The target was prefoldin subunit 5 from Thalassiosirophycidae: MSSSSTADNNAINIDTMSLDQLNHVQQQQQSRLEQLTAQYHQLRAVSARLSTAKSAIGNTNTGIFKGGNSEGREIMIPLTESLYAPGKIVDPNKILVELGAGFFVEKSAKDAVKVLERKGKVVDANSENVLAAAEASSRNVEAIRGAMQGKMLEIQARQQGMAYKQQQEGGQ

The starting design was an 80-residue minibinder: SKKEVIERIRREFEPNNGEVSPNTNQAFELLLKLLRENIGKLTEEEIDQKFETFLAQVEDNQELGIDDGWEETVESIIAN

The predicted pose of the binder on its target:
């Protein structure tokens, strides 16, 4: 049973709506569903980038620390997509990590991982909220679609009854 | 100290406050207020973590084009 304050506002119009009104509400809910789905995908893309960044820091098996301490490890630095210069890691425990909104901070590898994990929790929580809203919108779309189908069948039955009546009268 | 962490947070955010919306700046001031009001219940690490969570939410809100609901958001950050 939904909350009376919230669900009552949403429930009162479907059964009394005309086919045209239902079509408008369905279009609105479908547009909302599409928007929420796009937002969900945006947040999942951000989550993937955070996971990639965390893997780049890695441990002795992956990332910047693969094979242990990476101080002095030779790497290729992309100057452009077509031009690379050799470089080396001066201090793998001085990592510049983005906190958000263009804010950057220098962190140790351990603390940078904690930042990325915290950002991941925020993104994942936001994506769960968006997904829940999308699921609610999807249920609304299905409920509206069912009401429209029922109203279409009712209209069709009246038209068939009227056509049958005219056929009988015209045959006289 | 906890007070020093809060002051560092203000200094870190202050140079960038012209690059975020006025609502976001107001949300940051609310965050500072609530951090100070709850300073006895928080460790230095928790204060830093709440600031980092706030910045992550700013980024997500900018990604989604959202600039409202900040009071509830900041209160939730402090409470959790």
């Amino acid at each position: 049973m939904s909350s009376s304050s919230t669900a009552d506002n949403n429930a009162i119009n479907i059964d009394t709506m005309s086919l045209d009104q239902l079509n408008h509400v369905q279009q609105q809910q479908q547009s909302r569903l599409e928007q929420l789905t796009a937002q969900y995908h945006q947040l999942r893309a951000v989550s993937a980038r955070l996971s990639t960044a965390k893997s780049a820091i890695g441990n002795t098996n992956t990332g910047i620390f693969k094979g242990g301490n990476s101080e002095g490890r030779e790497i290729m630095i992309p100057l452009t997509e077509s031009l690379y210069a050799p470089g080396k890691i001066v201090d793998p425990n001085k990592i510049l990590v983005e906190l958000g909104a263009g804010f950057f901070v220098e962190k140790s590898a351990k603390d940078a991982v904690k930042v990325l994990e915290r950002k991941g929790k925020v993104v994942d929580a936001n994506s769960e909220n968006v997904l829940a809203a999308a699921e609610a919108s999807s249920r609304n779309v299905e409920a509206i679609r069912g009401a429209m189908q029922g109203k279409m069948l009712e209209i069709q039955a009246r038209q068939q009854g009227m056509a049958y009546k005219q056929q009988q009268e015209g045959g006289q | 100290s906890k007070k020093e962490v809060i002051e560092r947070i203000r200094r870190e955010f202050e140079p960038n406050n012209g690059e975020v919306s006025p609502n976001t700046n107001q949300a940051f001031e609310l965050l500072l207020k609530l951090l100070r009001e709850n300073i006895g219940k928080l460790t230095e690490e928790e204060i830093d973590q709440k600031f980092e969570t706030f910045l992550a939410q700013v980024e997500d809100n900018q990604e989604l084009g959202i600039d409202d609901g900040w009071e509830e958001t900041v209160e939730s950050i402090i409470a959790n």

The site on the target combined a helical surface, including L43, R118, K119, V122 and N126, with two strands joined by a short loop, running from E98 to F103. The binder laid its third helix across both parts, while F13 in its first helix and N16 in a loop rested on target F103. All structures and outcomes here were computed rather than measured, so even plausible effects on binding remain predictions. Each variant was compared with the parent sequence, meaning the best design up to that point.

The first variant, E59P in the binder's third helix, ranked far lower than the parent sequence. The glutamate had rested on target G100 and formed a salt bridge with K119, despite lying near the negative charge of target E98. The proline variant could not be placed reliably on the target. Proline lacks the amide hydrogen needed for helical hydrogen bonding, so it may have distorted the main contact helix.

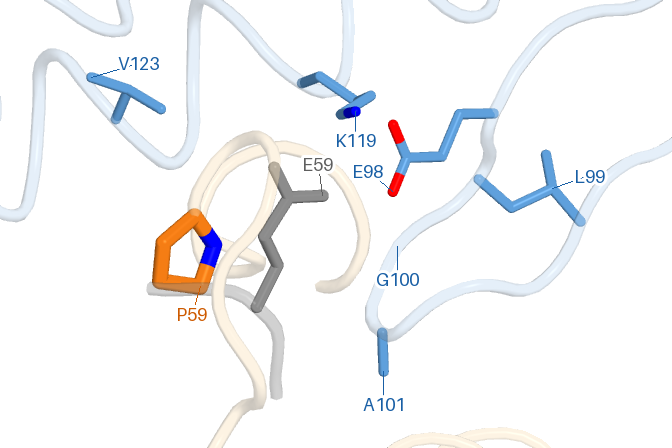
E59P overlaid on the parent pose, with the old side chain gray, the new one orange and target residues, including E98, G100 and K119, blue. Dashes in these pictures mark polar contacts in a single prediction; the description keeps to bonds found in a majority of the models.

With T53W, in the same helix, the modelled interaction got much weaker. The small threonine had only grazed target R118 and V122, and no dependable binding arrangement emerged with tryptophan. There may have been too little room for an indole ring beside the target helix.

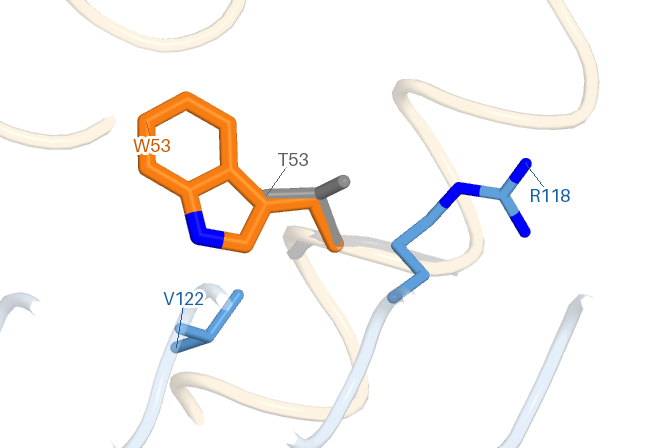
T53W overlaid on the parent pose, beside target R118 and V122.

The paired changes E52D and L55Y were predicted to weaken binding greatly. Binder E52 had touched target L99 and formed salt bridges with K107 and R118, while binder L55, one helical turn away, lay against target L99 and F103. The variant had no convincing placement. Aspartate shortens the reach of the charge and tyrosine adds bulk and a hydroxyl, so either could have been responsible.

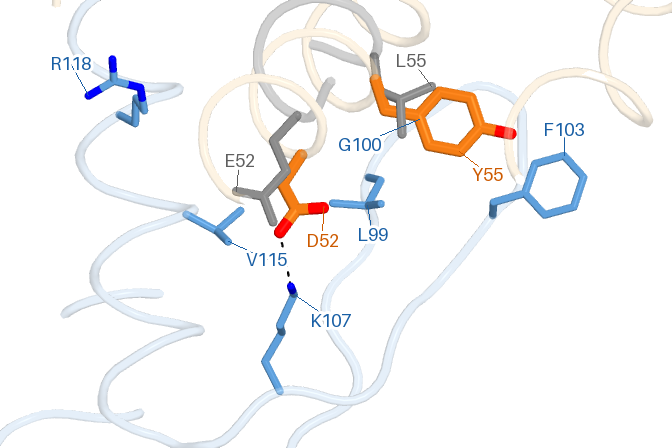
E52D and L55Y with target L99, F103, K107 and R118.

The variant A56D ranked far lower. In the middle of the contact helix, the alanine had fitted against target K119 and V122, and its replacement left the complex poorly defined. Although a lysine was nearby, pressing a carboxylate against valine and the hydrocarbon part of that lysine probably carried a high cost in lost hydration.

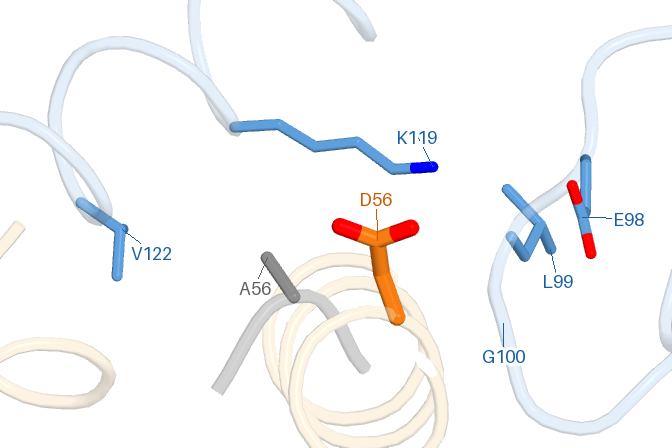
A56D with target L99, K119 and V122.

Changing E52 alone, as E52Q, made the modelled interaction much weaker. Glutamine kept the length of glutamate but lacked the charge that had paired with target K107 and R118, and the binder no longer had a trustworthy position. The starting interface may have had too little support elsewhere to absorb that loss. The starting design remained the parent sequence.

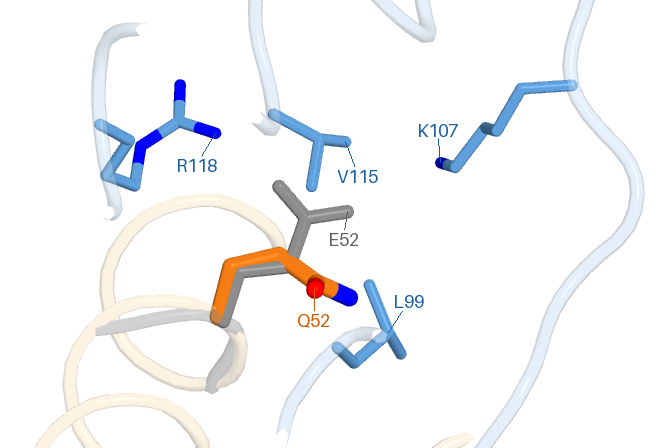
E52Q overlaid on the parent pose, near target L99, K107 and R118.

Farther along the third helix, D60L was predicted to strengthen binding greatly. The aspartate had made a hydrogen bond to target N126, whereas leucine nestled against target L43, V46 and V123 and still touched N126. Covering this hydrophobic patch with a nonpolar side chain apparently outweighed losing the hydrogen bond, along with the contacts of binder Q49 with target R118 and binder L64 with target Q39. D60L was carried forward.

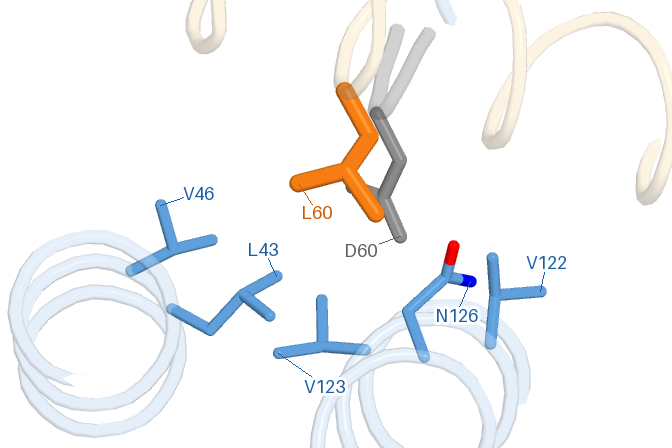
D60L among target L43, V46, V123 and N126.

On this new parent sequence, E52R left the ranking about the same. The glutamate's salt bridge to target R118 and contact with L99 disappeared. Arginine lay along target R118, near the like charge of K107, and binder Q49 gained a hydrogen bond to R118. A negative charge at position 52 was thus dispensable here. The contrast with E52Q may reflect the added support of L60 or compensation by the new contacts. The change was not kept.

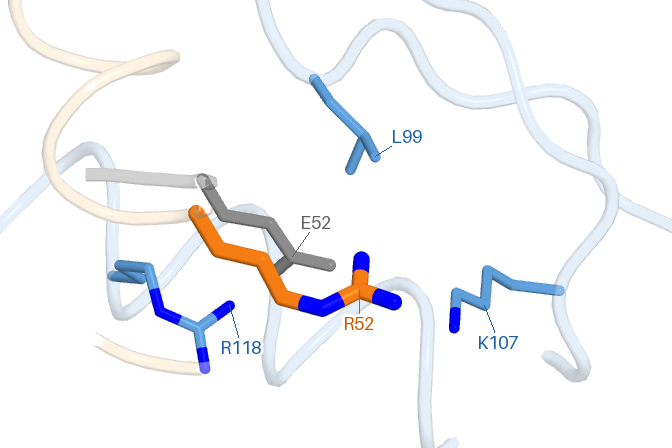
E52R with target L99, K107 and R118.

E75K, in the binder's fourth helix, had no appreciable effect on predicted binding. Neither side chain made a lasting contact with the target, which probably explains why reversing the charge mattered so little. Binder Q49 regained contact with target R118, but the parent sequence stayed as it was.

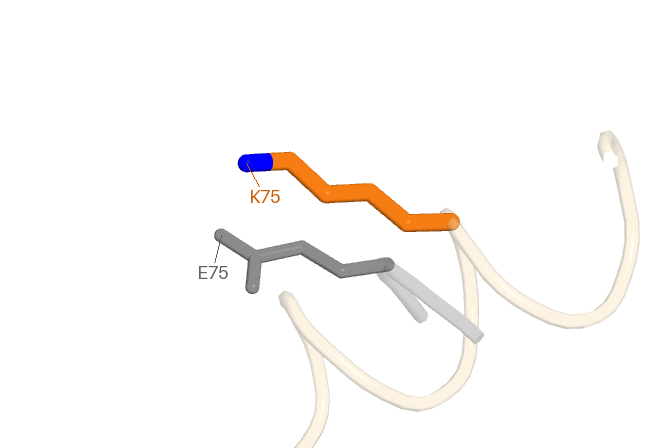
E75K, with no target residue close enough to be drawn.

The variant combining N16R and A56F ranked higher. In the binder's loop, arginine retained the asparagine's contact with target F103 and added a hydrogen bond to the backbone of G102. At position 56, where alanine had by now touched only target V122, phenylalanine spanned K119, V122 and V123, a surface offering both valines and the lysine's hydrocarbon stem to the ring.

Elsewhere, binder Q49 and L64 again met target R118 and Q39, respectively, while binder E59 lost its salt bridge to target K119 and binder L60 drew away from target N126. Either change, or both, could have produced the gain, and both joined D60L in the parent sequence.

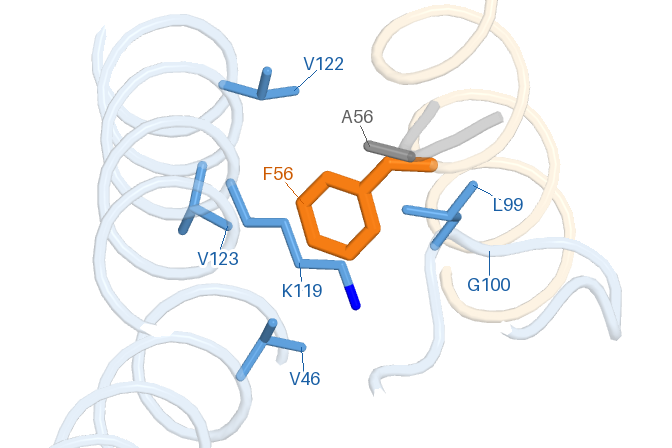
A56F with target K119, V122 and V123.

When E52D was combined with E59V, the modelled interaction got much weaker. Aspartate preserved the salt bridge to target R118 but gave up the glutamate's contacts with L99 and V115. Valine stayed against target G100 but lost the hydrogen bond to the backbone of A101. Binder L55 and V58 also parted from target G100 and A101, respectively, although binder L60 gained contact with target V123. A looser fit along the strand and loop, perhaps aggravated by valine's low helix propensity, is a plausible explanation.

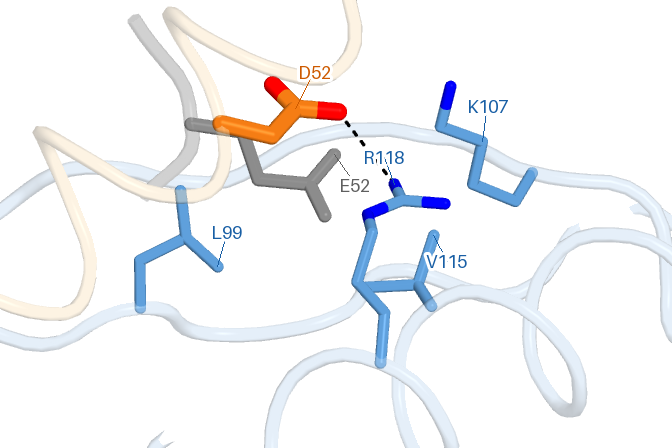
E52D, from the variant also carrying E59V, with target L99, V115 and R118.

Pairing F13W with E52D gave a variant that ranked lower. Both the old and new rings at binder position 13 merely brushed target F103. The aspartate kept target L99 and the salt bridge to R118, but no longer reached V115. Every variant containing E52D had fallen in rank, which casts suspicion on the shorter side chain, though it was never tested alone.

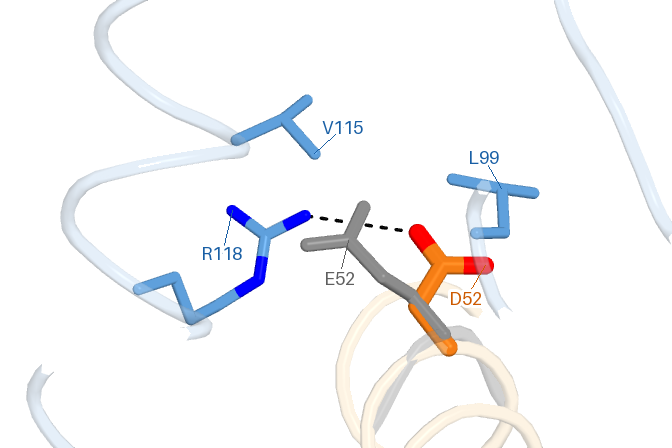
E52D, from the variant also carrying F13W, with target L99, V115 and R118.

Together, E59Q and E63K left predicted binding essentially unchanged. Glutamine remained on target G100 and replaced the like-charge encounter with E98 by a hydrogen bond, while losing the bond to A101. Lysine at binder position 63 turned a salt bridge with target R49 into a like-charge pairing, but touched V46 and made a backbone hydrogen bond to Q42. Binder E12 also met target F103. Gains and losses may have cancelled, and neither change was retained.

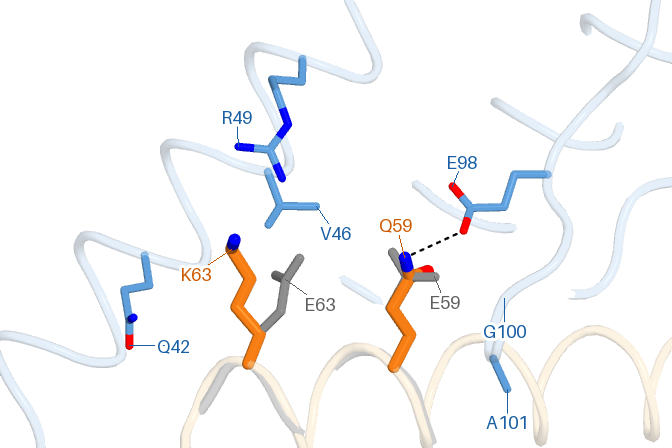
E59Q and E63K with target Q42, V46, R49, E98 and G100.

The single change E63D ranked about level with the parent sequence. The shorter acid lost the salt bridge to target R49 and only skimmed Q42. This suggested that the ion pair near the end of the binder helix contributed little, as is common where water competes for charged groups.

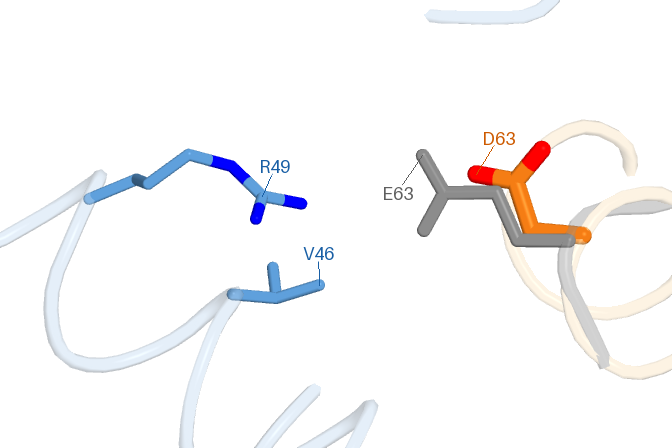
E63D beside target V46 and R49.

At the neighboring position, L64A left the modelled interaction about as strong as before. Leucine had touched target Q39, Q42 and L43, whereas alanine reached only Q39. Binder E63 lost its salt bridge to target R49, and binder R16 gained a hydrogen bond to the backbone of target A101. A large side chain seemed unnecessary on this partly polar patch, but the parent sequence kept its leucine.

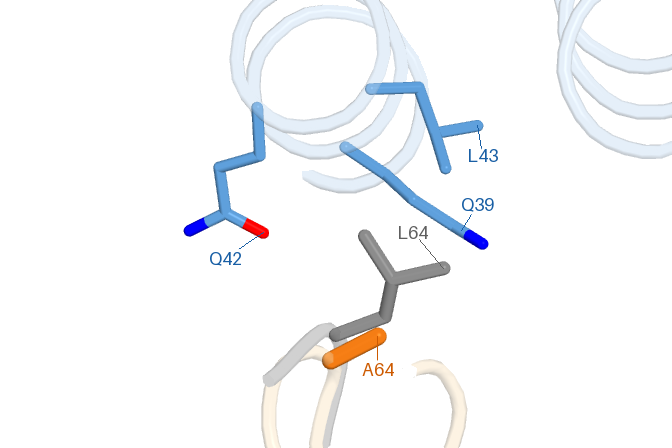
L64A with target Q39, Q42 and L43.

Q57L was predicted to weaken binding sharply. The glutamine, in the third helix, had formed a hydrogen bond to target N126. Leucine instead leaned on target V122, and a backbone hydrogen bond appeared between binder F56 and target L99. These contacts evidently did not compensate, suggesting that the pairing of two amide side chains helped to position the helix.

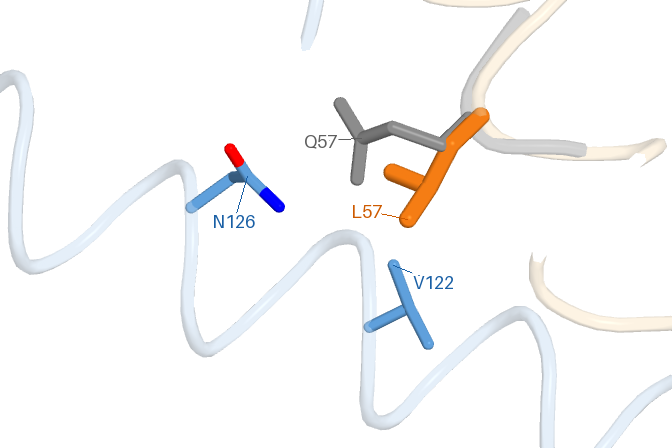
Q57L beside target V122 and N126.

With V20F, in a binder loop, the modelled interaction got stronger. Valine had made no persistent contact with the target, but the larger phenylalanine reached target A101 and F103. The ring probably extended the nonpolar interface over the target's short loop and adjoining strand. V20F was added to the parent sequence.

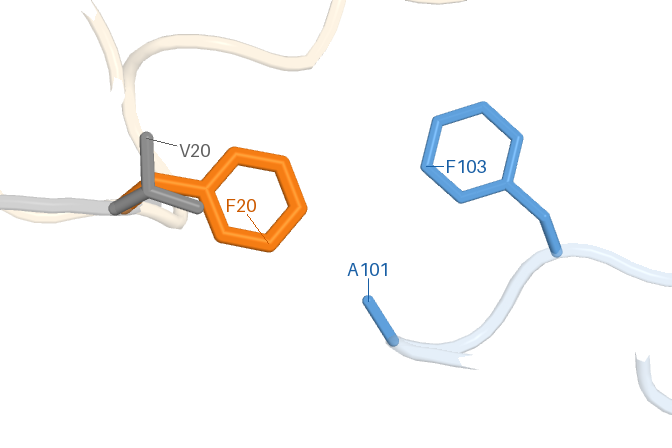
V20F with target A101 and F103.

The combination of L55A and E59Y ranked about the same as that parent sequence. Alanine largely withdrew from target L99, G100 and F103, which leucine had covered. Tyrosine stayed on target G100, removed the negative charge near E98, and formed a hydrogen bond to R49 in place of the one to A101. Binder R16 and F51 gained packing against target G102 and F103, respectively, and binder L64 made a backbone hydrogen bond to target Q39, while binder E63 lost its salt bridge. The new contacts may have offset the missing leucine, but the pair was not adopted.

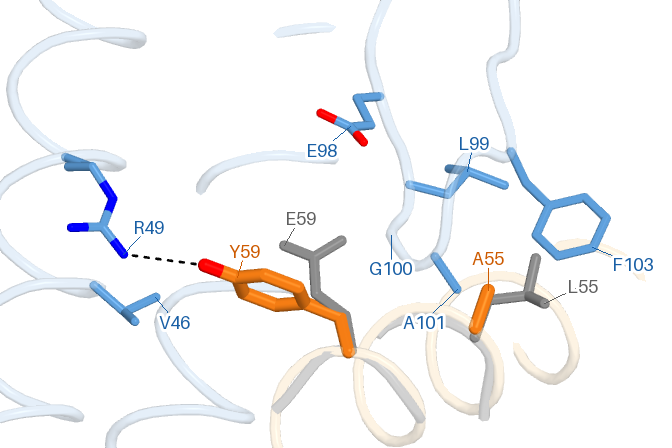
L55A and E59Y with target R49, E98, L99, G100 and F103.

The best design overall carried N16R, V20F, A56F and D60L, had a confidently predicted interface and ranked far higher than the start: SKKEVIERIRREFEPRNGEFSPNTNQAFELLLKLLRENIGKLTEEEIDQKFETFLFQVELNQELGIDDGWEETVESIIAN

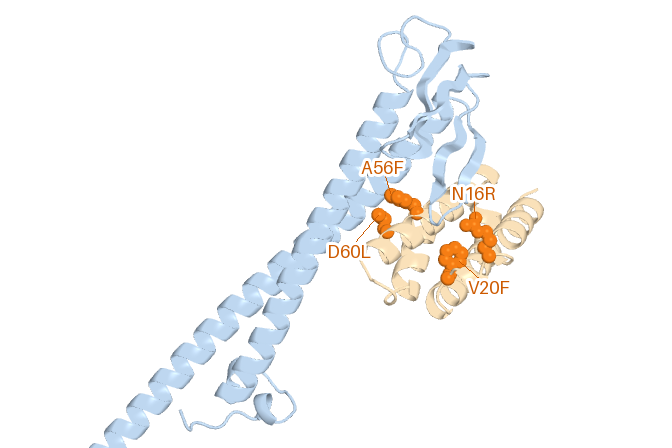
The final complex, with the target pale blue, the binder pale orange and the side chains that differ from the start as orange spheres.

For this target, the predictions favored a binder helix with a nonpolar center and selected polar contacts beside it. The clearest preferences were leucine at binder position 60, against target L43, V46 and V123, and glutamine at 57, hydrogen bonded to target N126. Phenylalanine at loop position 20 added coverage of target A101 and F103. Phenylalanine at 56, against target K119, V122 and V123, and arginine at 16, reaching the backbone of target G102, were favored as a pair.

Binder position 52 suited glutamate beside target L99, V115 and R118, although arginine was tolerated once L60 was present. Positions 63 and 64 were more permissive, and in paired changes position 59 accepted glutamine or tyrosine and position 55 accepted alanine. The predictions argued against proline at 59, tryptophan at 53, aspartate at 56 or 60, leucine at 57 and, in the starting design, glutamine at 52. Aspartate at 52, tyrosine at 55, valine at 59 and tryptophan at 13 also warranted caution, although they ranked lower only in combinations that left their separate effects unresolved.